# Designing a minibinder against a bacterial restriction endonuclease

Our target was a restriction endonuclease from Bifidobacteriaceae, or possibly one domain of it. The site combined a loop bearing proline and phenylalanine, a neighboring strand and several arginines.

Target sequence: METTRIWDSRNSRHATIEHETLRPCPFCGGTPRIDDDVDDTTERYTVRCNCGGSMPGRYVPFDPSFQARVTCLYSAVERWNRRG

Starting binder, 65 residues: FNVDNLEYLKLPASPYLYLEIRREGDRFRVVIVQRDGGDEEGHSVIATKDELRRYQSNILRFLYQ

Modelled complex:
């Protein structure tokens, strides 16, 4: 397990989110990271590797809630770690 | 698979997992597509020919392990 901090603007604090350890990149075998991707309507999370390999999380358009962002983070990790 | 002269490849691993490679100029768009509850998103990278040759064993291990 490892953790990622997500800013919760409603409460003006970071929340610590525990999730599964990210598996090696399927392209280069390197250690990935979680990036936050910001657009005009939502923040979403993507697992990304320095080689350029990436897997975006599932997000709901027009839902900027903290829970939606946490759900996006979990889906990115799950999709990245999914094998088979 | 052979990277020399590769233009397009779709390589199924399971009903829920396949590799797709498309040449885009001097680069390749490489996607490992995962079907998940109606979604078809996957790991993706843009790679040069040499990078793709280097990635091949990792990709195949991912698909068939």
């Amino acid at each position: 397990m490892e953790t990622t901090r997500i800013w919760d603007s409603r409460n003006s604090r970071h929340a610590t989110i525990e999730h599964e350890t990210l598996r090696p990149c399927p392209f280069c075998g390197g250690t990935p990271r979680i990036d936050d991707d910001v657009d005009d309507t939502t923040e979403r999370y993507t697992v990304r590797c320095n080689c350029g390999g990436s897997m975006p999380g599932r997000y709901v358009p027009f839902d900027p809630s903290f829970q939606a962002r946490v759900t996006c983070l979990y889906s990115a990790v799950e999709r990245w770690n999914r094998r088979g | 698979f052979n990277v020399d002269n590769l233009e397009y490849l779709k390589l199924p691993a399971s009903p829920y997992l396949y590799l797709e490679i498309r040449r885009e100029g001097d680069r390749f768009r490489v996607v490992i597509v995962q079907r998940d509850g109606g979604d078809e998103e996957g790991h993706s990278v843009i790679a040069t020919k040499d990078e793709l040759r280097r990635y091949q064993s990792n990709i195949l291990r991912f698909l068939y392990q």

Every structure and every effect on binding here was computed, with none measured at the bench. Each round modified the best design so far, which we'll call the reference. Residues are the binder's unless identified as the target's.

## Substitutions at Asp36, Asp39, Val45 and Phe62

We began with phenylalanine in place of Asp36, serine for Asp39, alanine for Val45 and glycine for Phe62. Per the model, these probably impaired recognition severely. Both aspartates had formed salt bridges with target arginines, while Val45 and Phe62 had covered target Phe27 and Pro26, respectively. No reliable pose emerged, and we couldn't separate lost charge from lost packing.

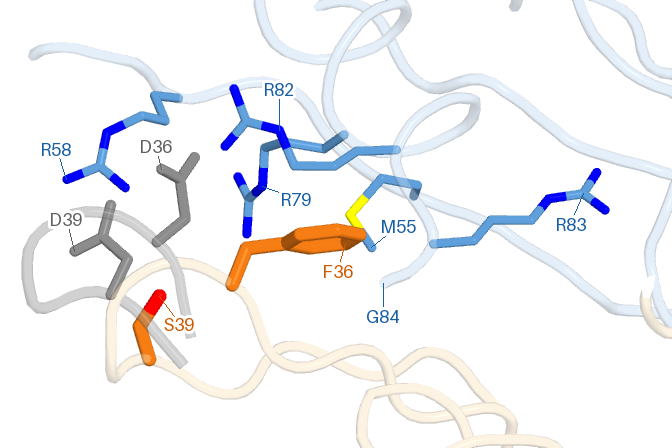
Phenylalanine for Asp36 and serine for Asp39 near target Arg58 and Arg82, with old side chains gray, new ones orange and target residues blue. In every panel, a dashed line is a polar contact in that particular model; the text follows the consensus of the predictions, so the two can differ.

## Substitutions at Leu17, Ile32, Gln34 and Tyr55

Next came serine in place of Leu17, phenylalanine for Ile32, leucine for Gln34 and methionine for Tyr55. Our calculations indicated that they strongly disfavored complex formation. Ile32 and Tyr55 had rested against target Phe27, whereas the others only grazed the target. Disturbed packing was plausible, but the complex was too uncertain to inspect.

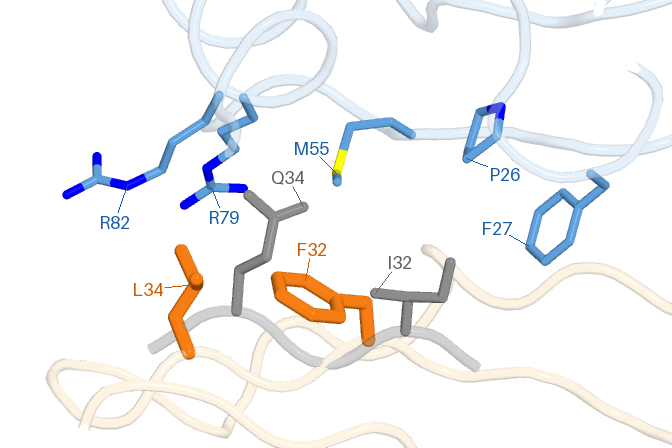
Leucine for Gln34 and phenylalanine for Ile32, overlaid on the earlier pose near target Pro26, Phe27 and Arg82.

## Isoleucine in place of Ser44

Isoleucine in place of Ser44 weakened predicted affinity. Serine had hydrogen-bonded to target Ser54, backbone to backbone. Isoleucine could in principle do likewise, so without a dependable pose the loss went unexplained.

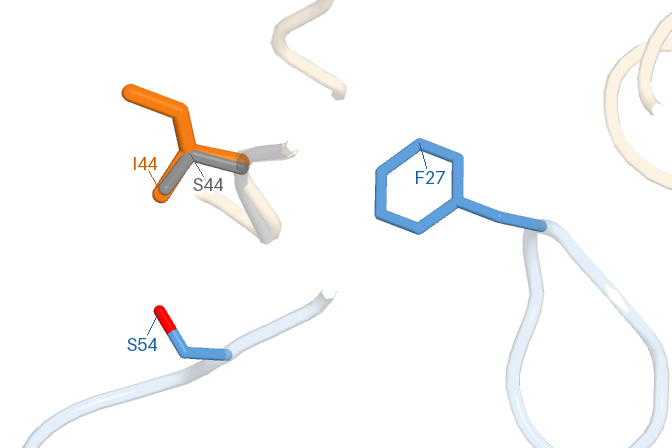
Isoleucine for Ser44, with target Phe27 and Ser54.

## Tryptophan in place of Ser44

According to the model, tryptophan in place of Ser44 probably impaired recognition. The binder's placement was again uncertain. Perhaps both larger, hydrophobic side chains interfered with pairing to the target strand.

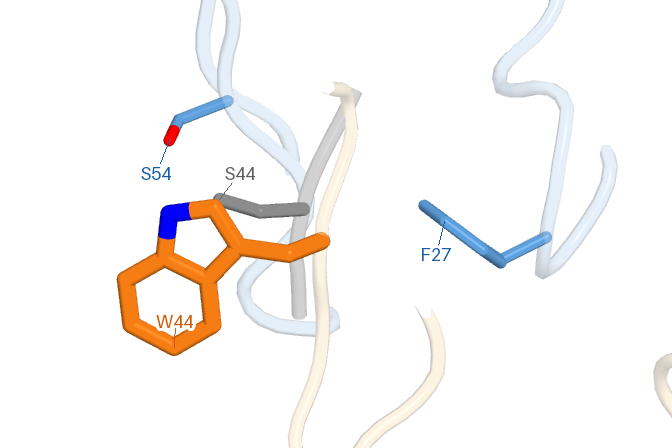
Tryptophan for Ser44, with target Phe27 and Ser54.

## Phenylalanine in place of Ile59

In our calculations, phenylalanine in place of Ile59 strongly disfavored association. From the binder's helix, isoleucine had touched target Phe27 and shared a backbone hydrogen bond with target Pro26. The ring may not have fitted, though no trustworthy structure showed this.

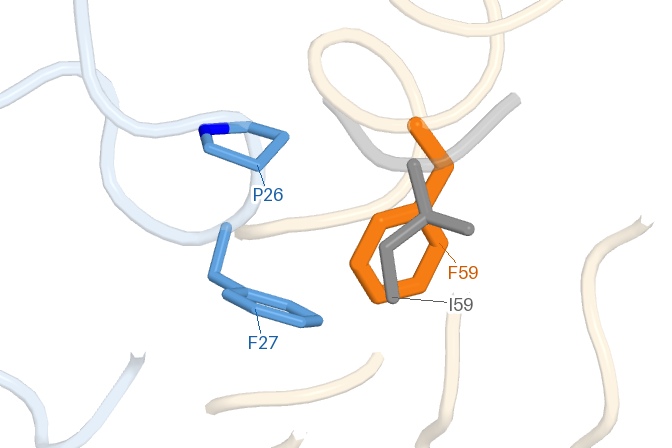
Phenylalanine for Ile59, beside target Pro26 and Phe27.

## Tryptophan in place of Phe62

Tryptophan in place of Phe62 improved predicted affinity and gave us a new reference. This helix position kept its contacts with target Pro26 and Arg83 and added target Arg23. The broader ring presumably offered more surface for proline and arginine to lie against.

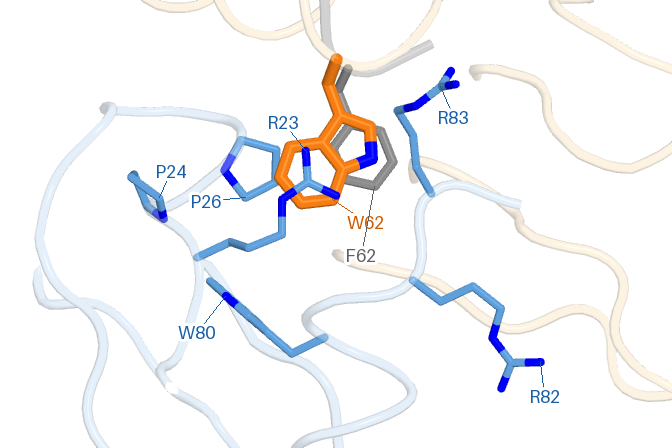
Tryptophan for Phe62, among target Arg23, Pro26 and Arg83.

## Phenylalanine in place of Leu63

Per the model, phenylalanine in place of Leu63 probably impaired recognition. Neither residue at this helix position touched the target consistently, and Gln65 even gained a hydrogen bond to target Arg83. The contacts didn't explain the decline.

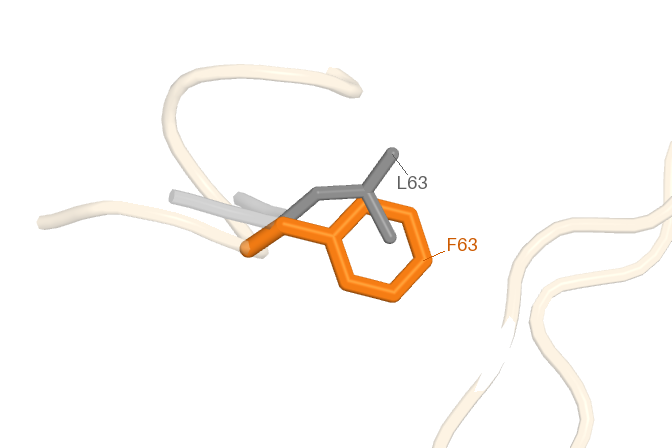
Phenylalanine for Leu63, with no target residue near enough to draw.

## Isoleucine in place of Trp62

Our calculations indicated that isoleucine in place of Trp62 strongly disfavored complex formation. Tryptophan had spanned target Arg23, Pro26 and Arg83; the variant couldn't be placed reliably. Since phenylalanine had also supported the interface, an aromatic face seemed important here.

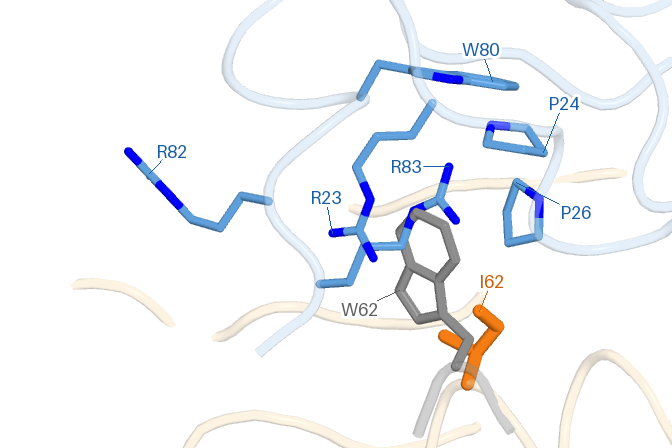
Isoleucine for Trp62, among target Arg23, Pro26 and Arg83.

## Tyrosine in place of Glu41

With tyrosine in place of Glu41, predicted affinity improved, and the substitution joined the reference. This strand position gave up its salt bridge to target Arg79 but still leaned on that residue, and now on target Met55 too. Elsewhere, Gln34 traded a hydrogen bond to the target Arg79 backbone for packing against target Arg82, and Asp39 lost its bridge to target Arg58. Added packing apparently outweighed the lost polar interactions.

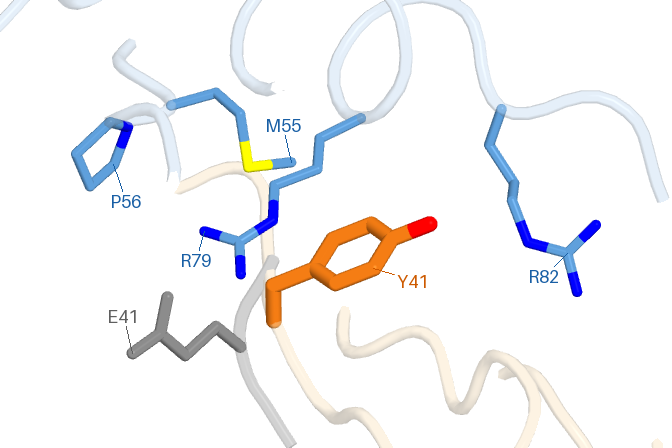
Tyrosine for Glu41, beside target Met55 and Arg79.

## Substitutions at Asn2, Ile32, Asp39 and Trp62

This round put histidine in place of Asn2, leucine for Ile32, glutamate for Asp39 and phenylalanine for Trp62. The model suggested that together they probably enhanced recognition, and all entered the reference.

Glu39 bridged target Arg58 and Arg79, where the shorter aspartate had reached only the latter. Leu32 preserved packing against target Pro26 and Phe27. Position 62 kept target Pro26 and exchanged target Arg23 for Arg83, while Ile59 lost its backbone hydrogen bond. Position 2 made no lasting contact. Glutamate's reach may have helped, but no substitution was tested alone.

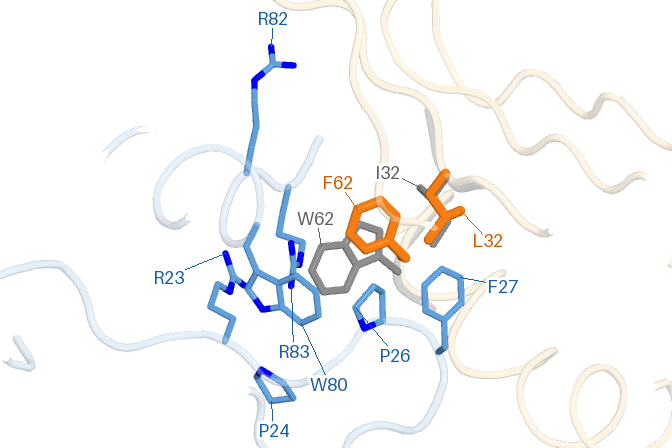
Phenylalanine for Trp62 and leucine for Ile32, around target Pro26, Phe27 and Arg83.

## Tryptophan in place of Asn58

By our calculations, tryptophan in place of Asn58 strongly disfavored association. Asparagine had nestled against target Phe27 and hydrogen-bonded to its backbone. No convincing pose remained, suggesting that a bulky ring couldn't stand in for the small amide.

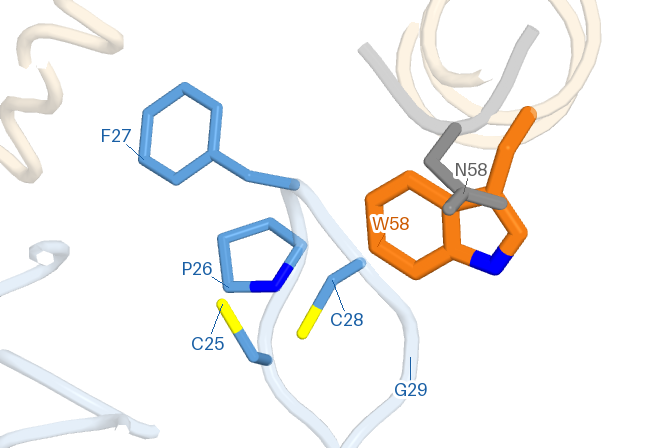
Tryptophan for Asn58, beside target Phe27 and Cys28.

## Lysine in place of Tyr41

Lysine in place of Tyr41 sharply weakened predicted affinity, leaving the pose uncertain. It removed the ring that had covered target Met55 and Arg79, and its positive charge may have been unwelcome among arginines.

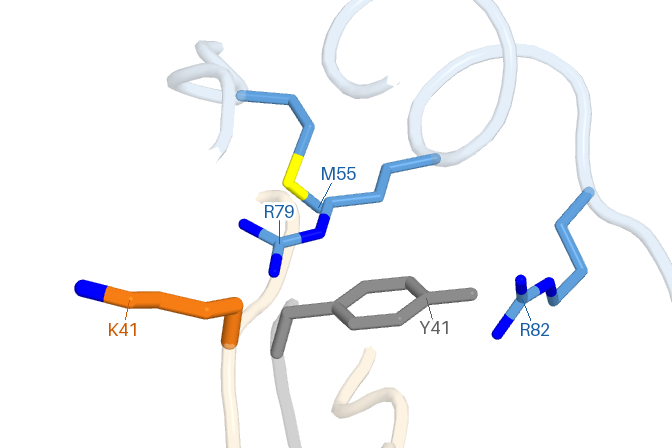
Lysine for Tyr41, near target Met55, Arg79 and Arg82.

## Substitutions at Tyr41, His43, Ser44 and Val45

Here one strand received aspartate in place of Tyr41, tyrosine for His43, methionine for Ser44 and threonine for Val45. Per the model, recognition probably suffered greatly. His43 had sat among target Pro26, Phe27, Met55 and Trp80, hydrogen-bonding to that tryptophan's backbone. All the replaced residues had engaged the target, and with no credible pose we couldn't apportion blame.

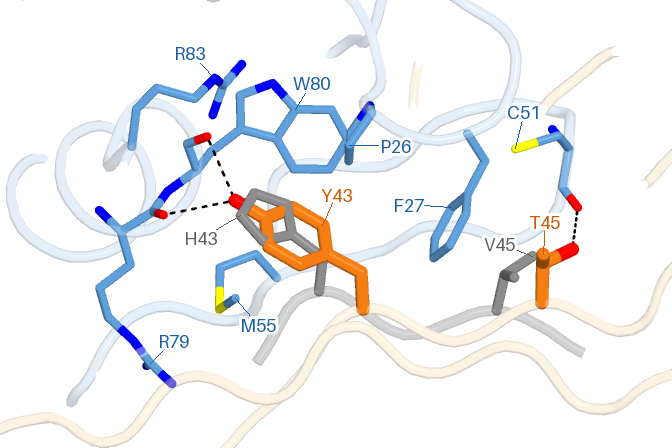
Tyrosine for His43 and threonine for Val45, near target Phe27, Cys51 and Trp80.

## Substitutions at Leu17, Glu39, Gly42 and His43

Then came threonine in place of Leu17, aspartate for Glu39, alanine for Gly42 and tyrosine for His43. Our calculations indicated that the set disfavored complex formation. Tyr43 kept histidine's contacts and added hydrogen bonds to target Arg83 and the backbones of target Arg79 and Arg82. Position 39, however, lost its bridge to target Arg58. Ala42 only brushed the target, and position 17 stayed disengaged. Extra hydrogen bonds, then, didn't guarantee a better prediction.

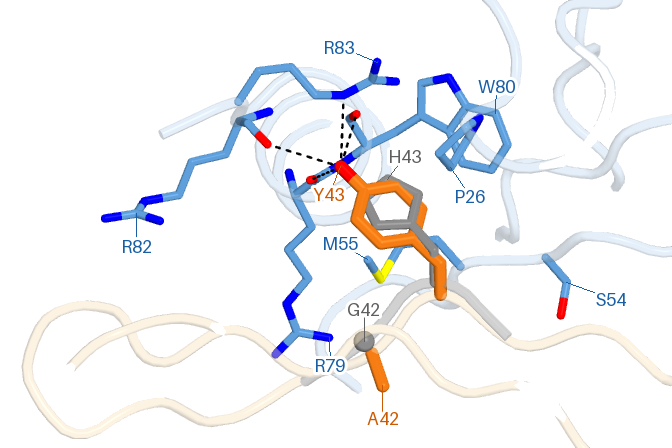
Tyrosine for His43 and alanine for Gly42, near target Met55, Trp80 and Arg83.

## Glutamine in place of Tyr41

With glutamine in place of Tyr41, predicted affinity fell steeply, and no reliable pose emerged. Glutamine is neutral, so charge repulsion couldn't account for both this result and lysine's. Losing the ring against target Met55 and Arg79 was the likelier shared cause.

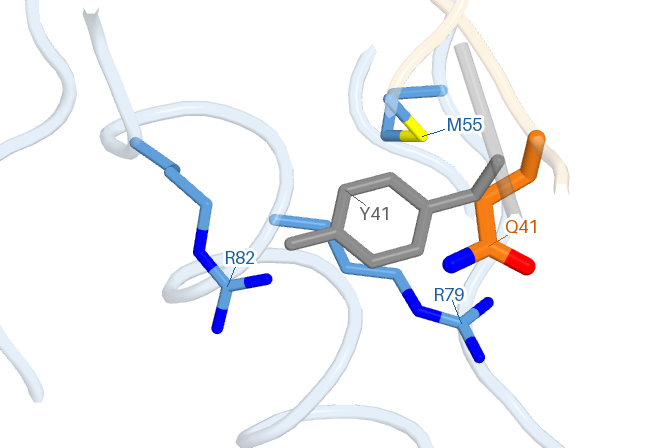
Glutamine for Tyr41, near target Met55 and Arg79.

## Tryptophan in place of Glu39

The model suggested that tryptophan in place of Glu39 probably impaired recognition. Tryptophan lay against target Arg58, and Tyr41 gained a hydrogen bond to target Arg82. These apparently didn't repay the lost salt bridges to target Arg58 and Arg79.

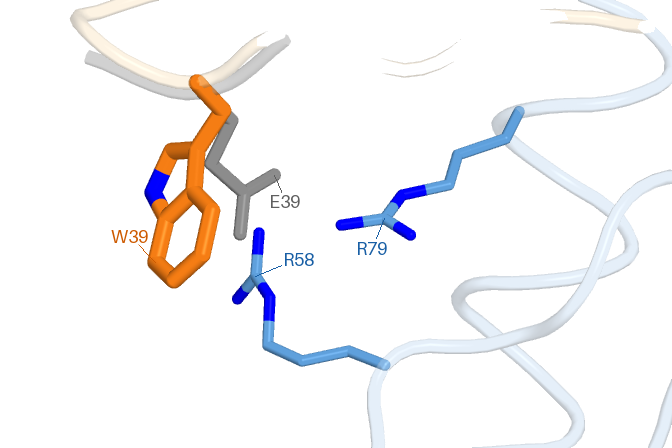
Tryptophan for Glu39, beside target Arg58 and Arg79.

## The design with His2, Leu32, Glu39 and Tyr41

The best design carried histidine in place of Asn2, leucine for Ile32, glutamate for Asp39 and tyrosine for Glu41, with position 62 back at phenylalanine. Its predicted binding was far better than the starting binder's, and its interface was modelled with confidence.

Final sequence: FHVDNLEYLKLPASPYLYLEIRREGDRFRVVLVQRDGGEEYGHSVIATKDELRRYQSNILRFLYQ

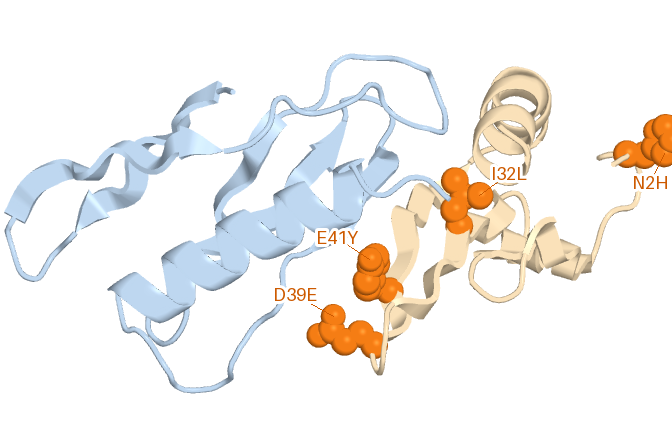
The whole final complex, target pale blue and binder pale orange, with side chains that differ from the start as orange spheres.

So what did this target want? Around target Pro26 and Phe27, the predictions favored a close-fitting, largely hydrophobic surface: aliphatic Val30, Leu32, Val45 and Ile59, together with Tyr55 and an aromatic ring at 62. His43, Asn58 and the backbone of Ser44 supplied hydrogen bonds to the target's backbone. Toward the target arginines, the predictions favored tyrosine at 41 and a long acidic side chain at 39, with Gln34 and Asp36 against target Arg82.

They argued against extra bulk at 44, 58, 59 and 63, against replacing the acid at 39 with tryptophan, and against giving up the aromatic rings at 41 and 62.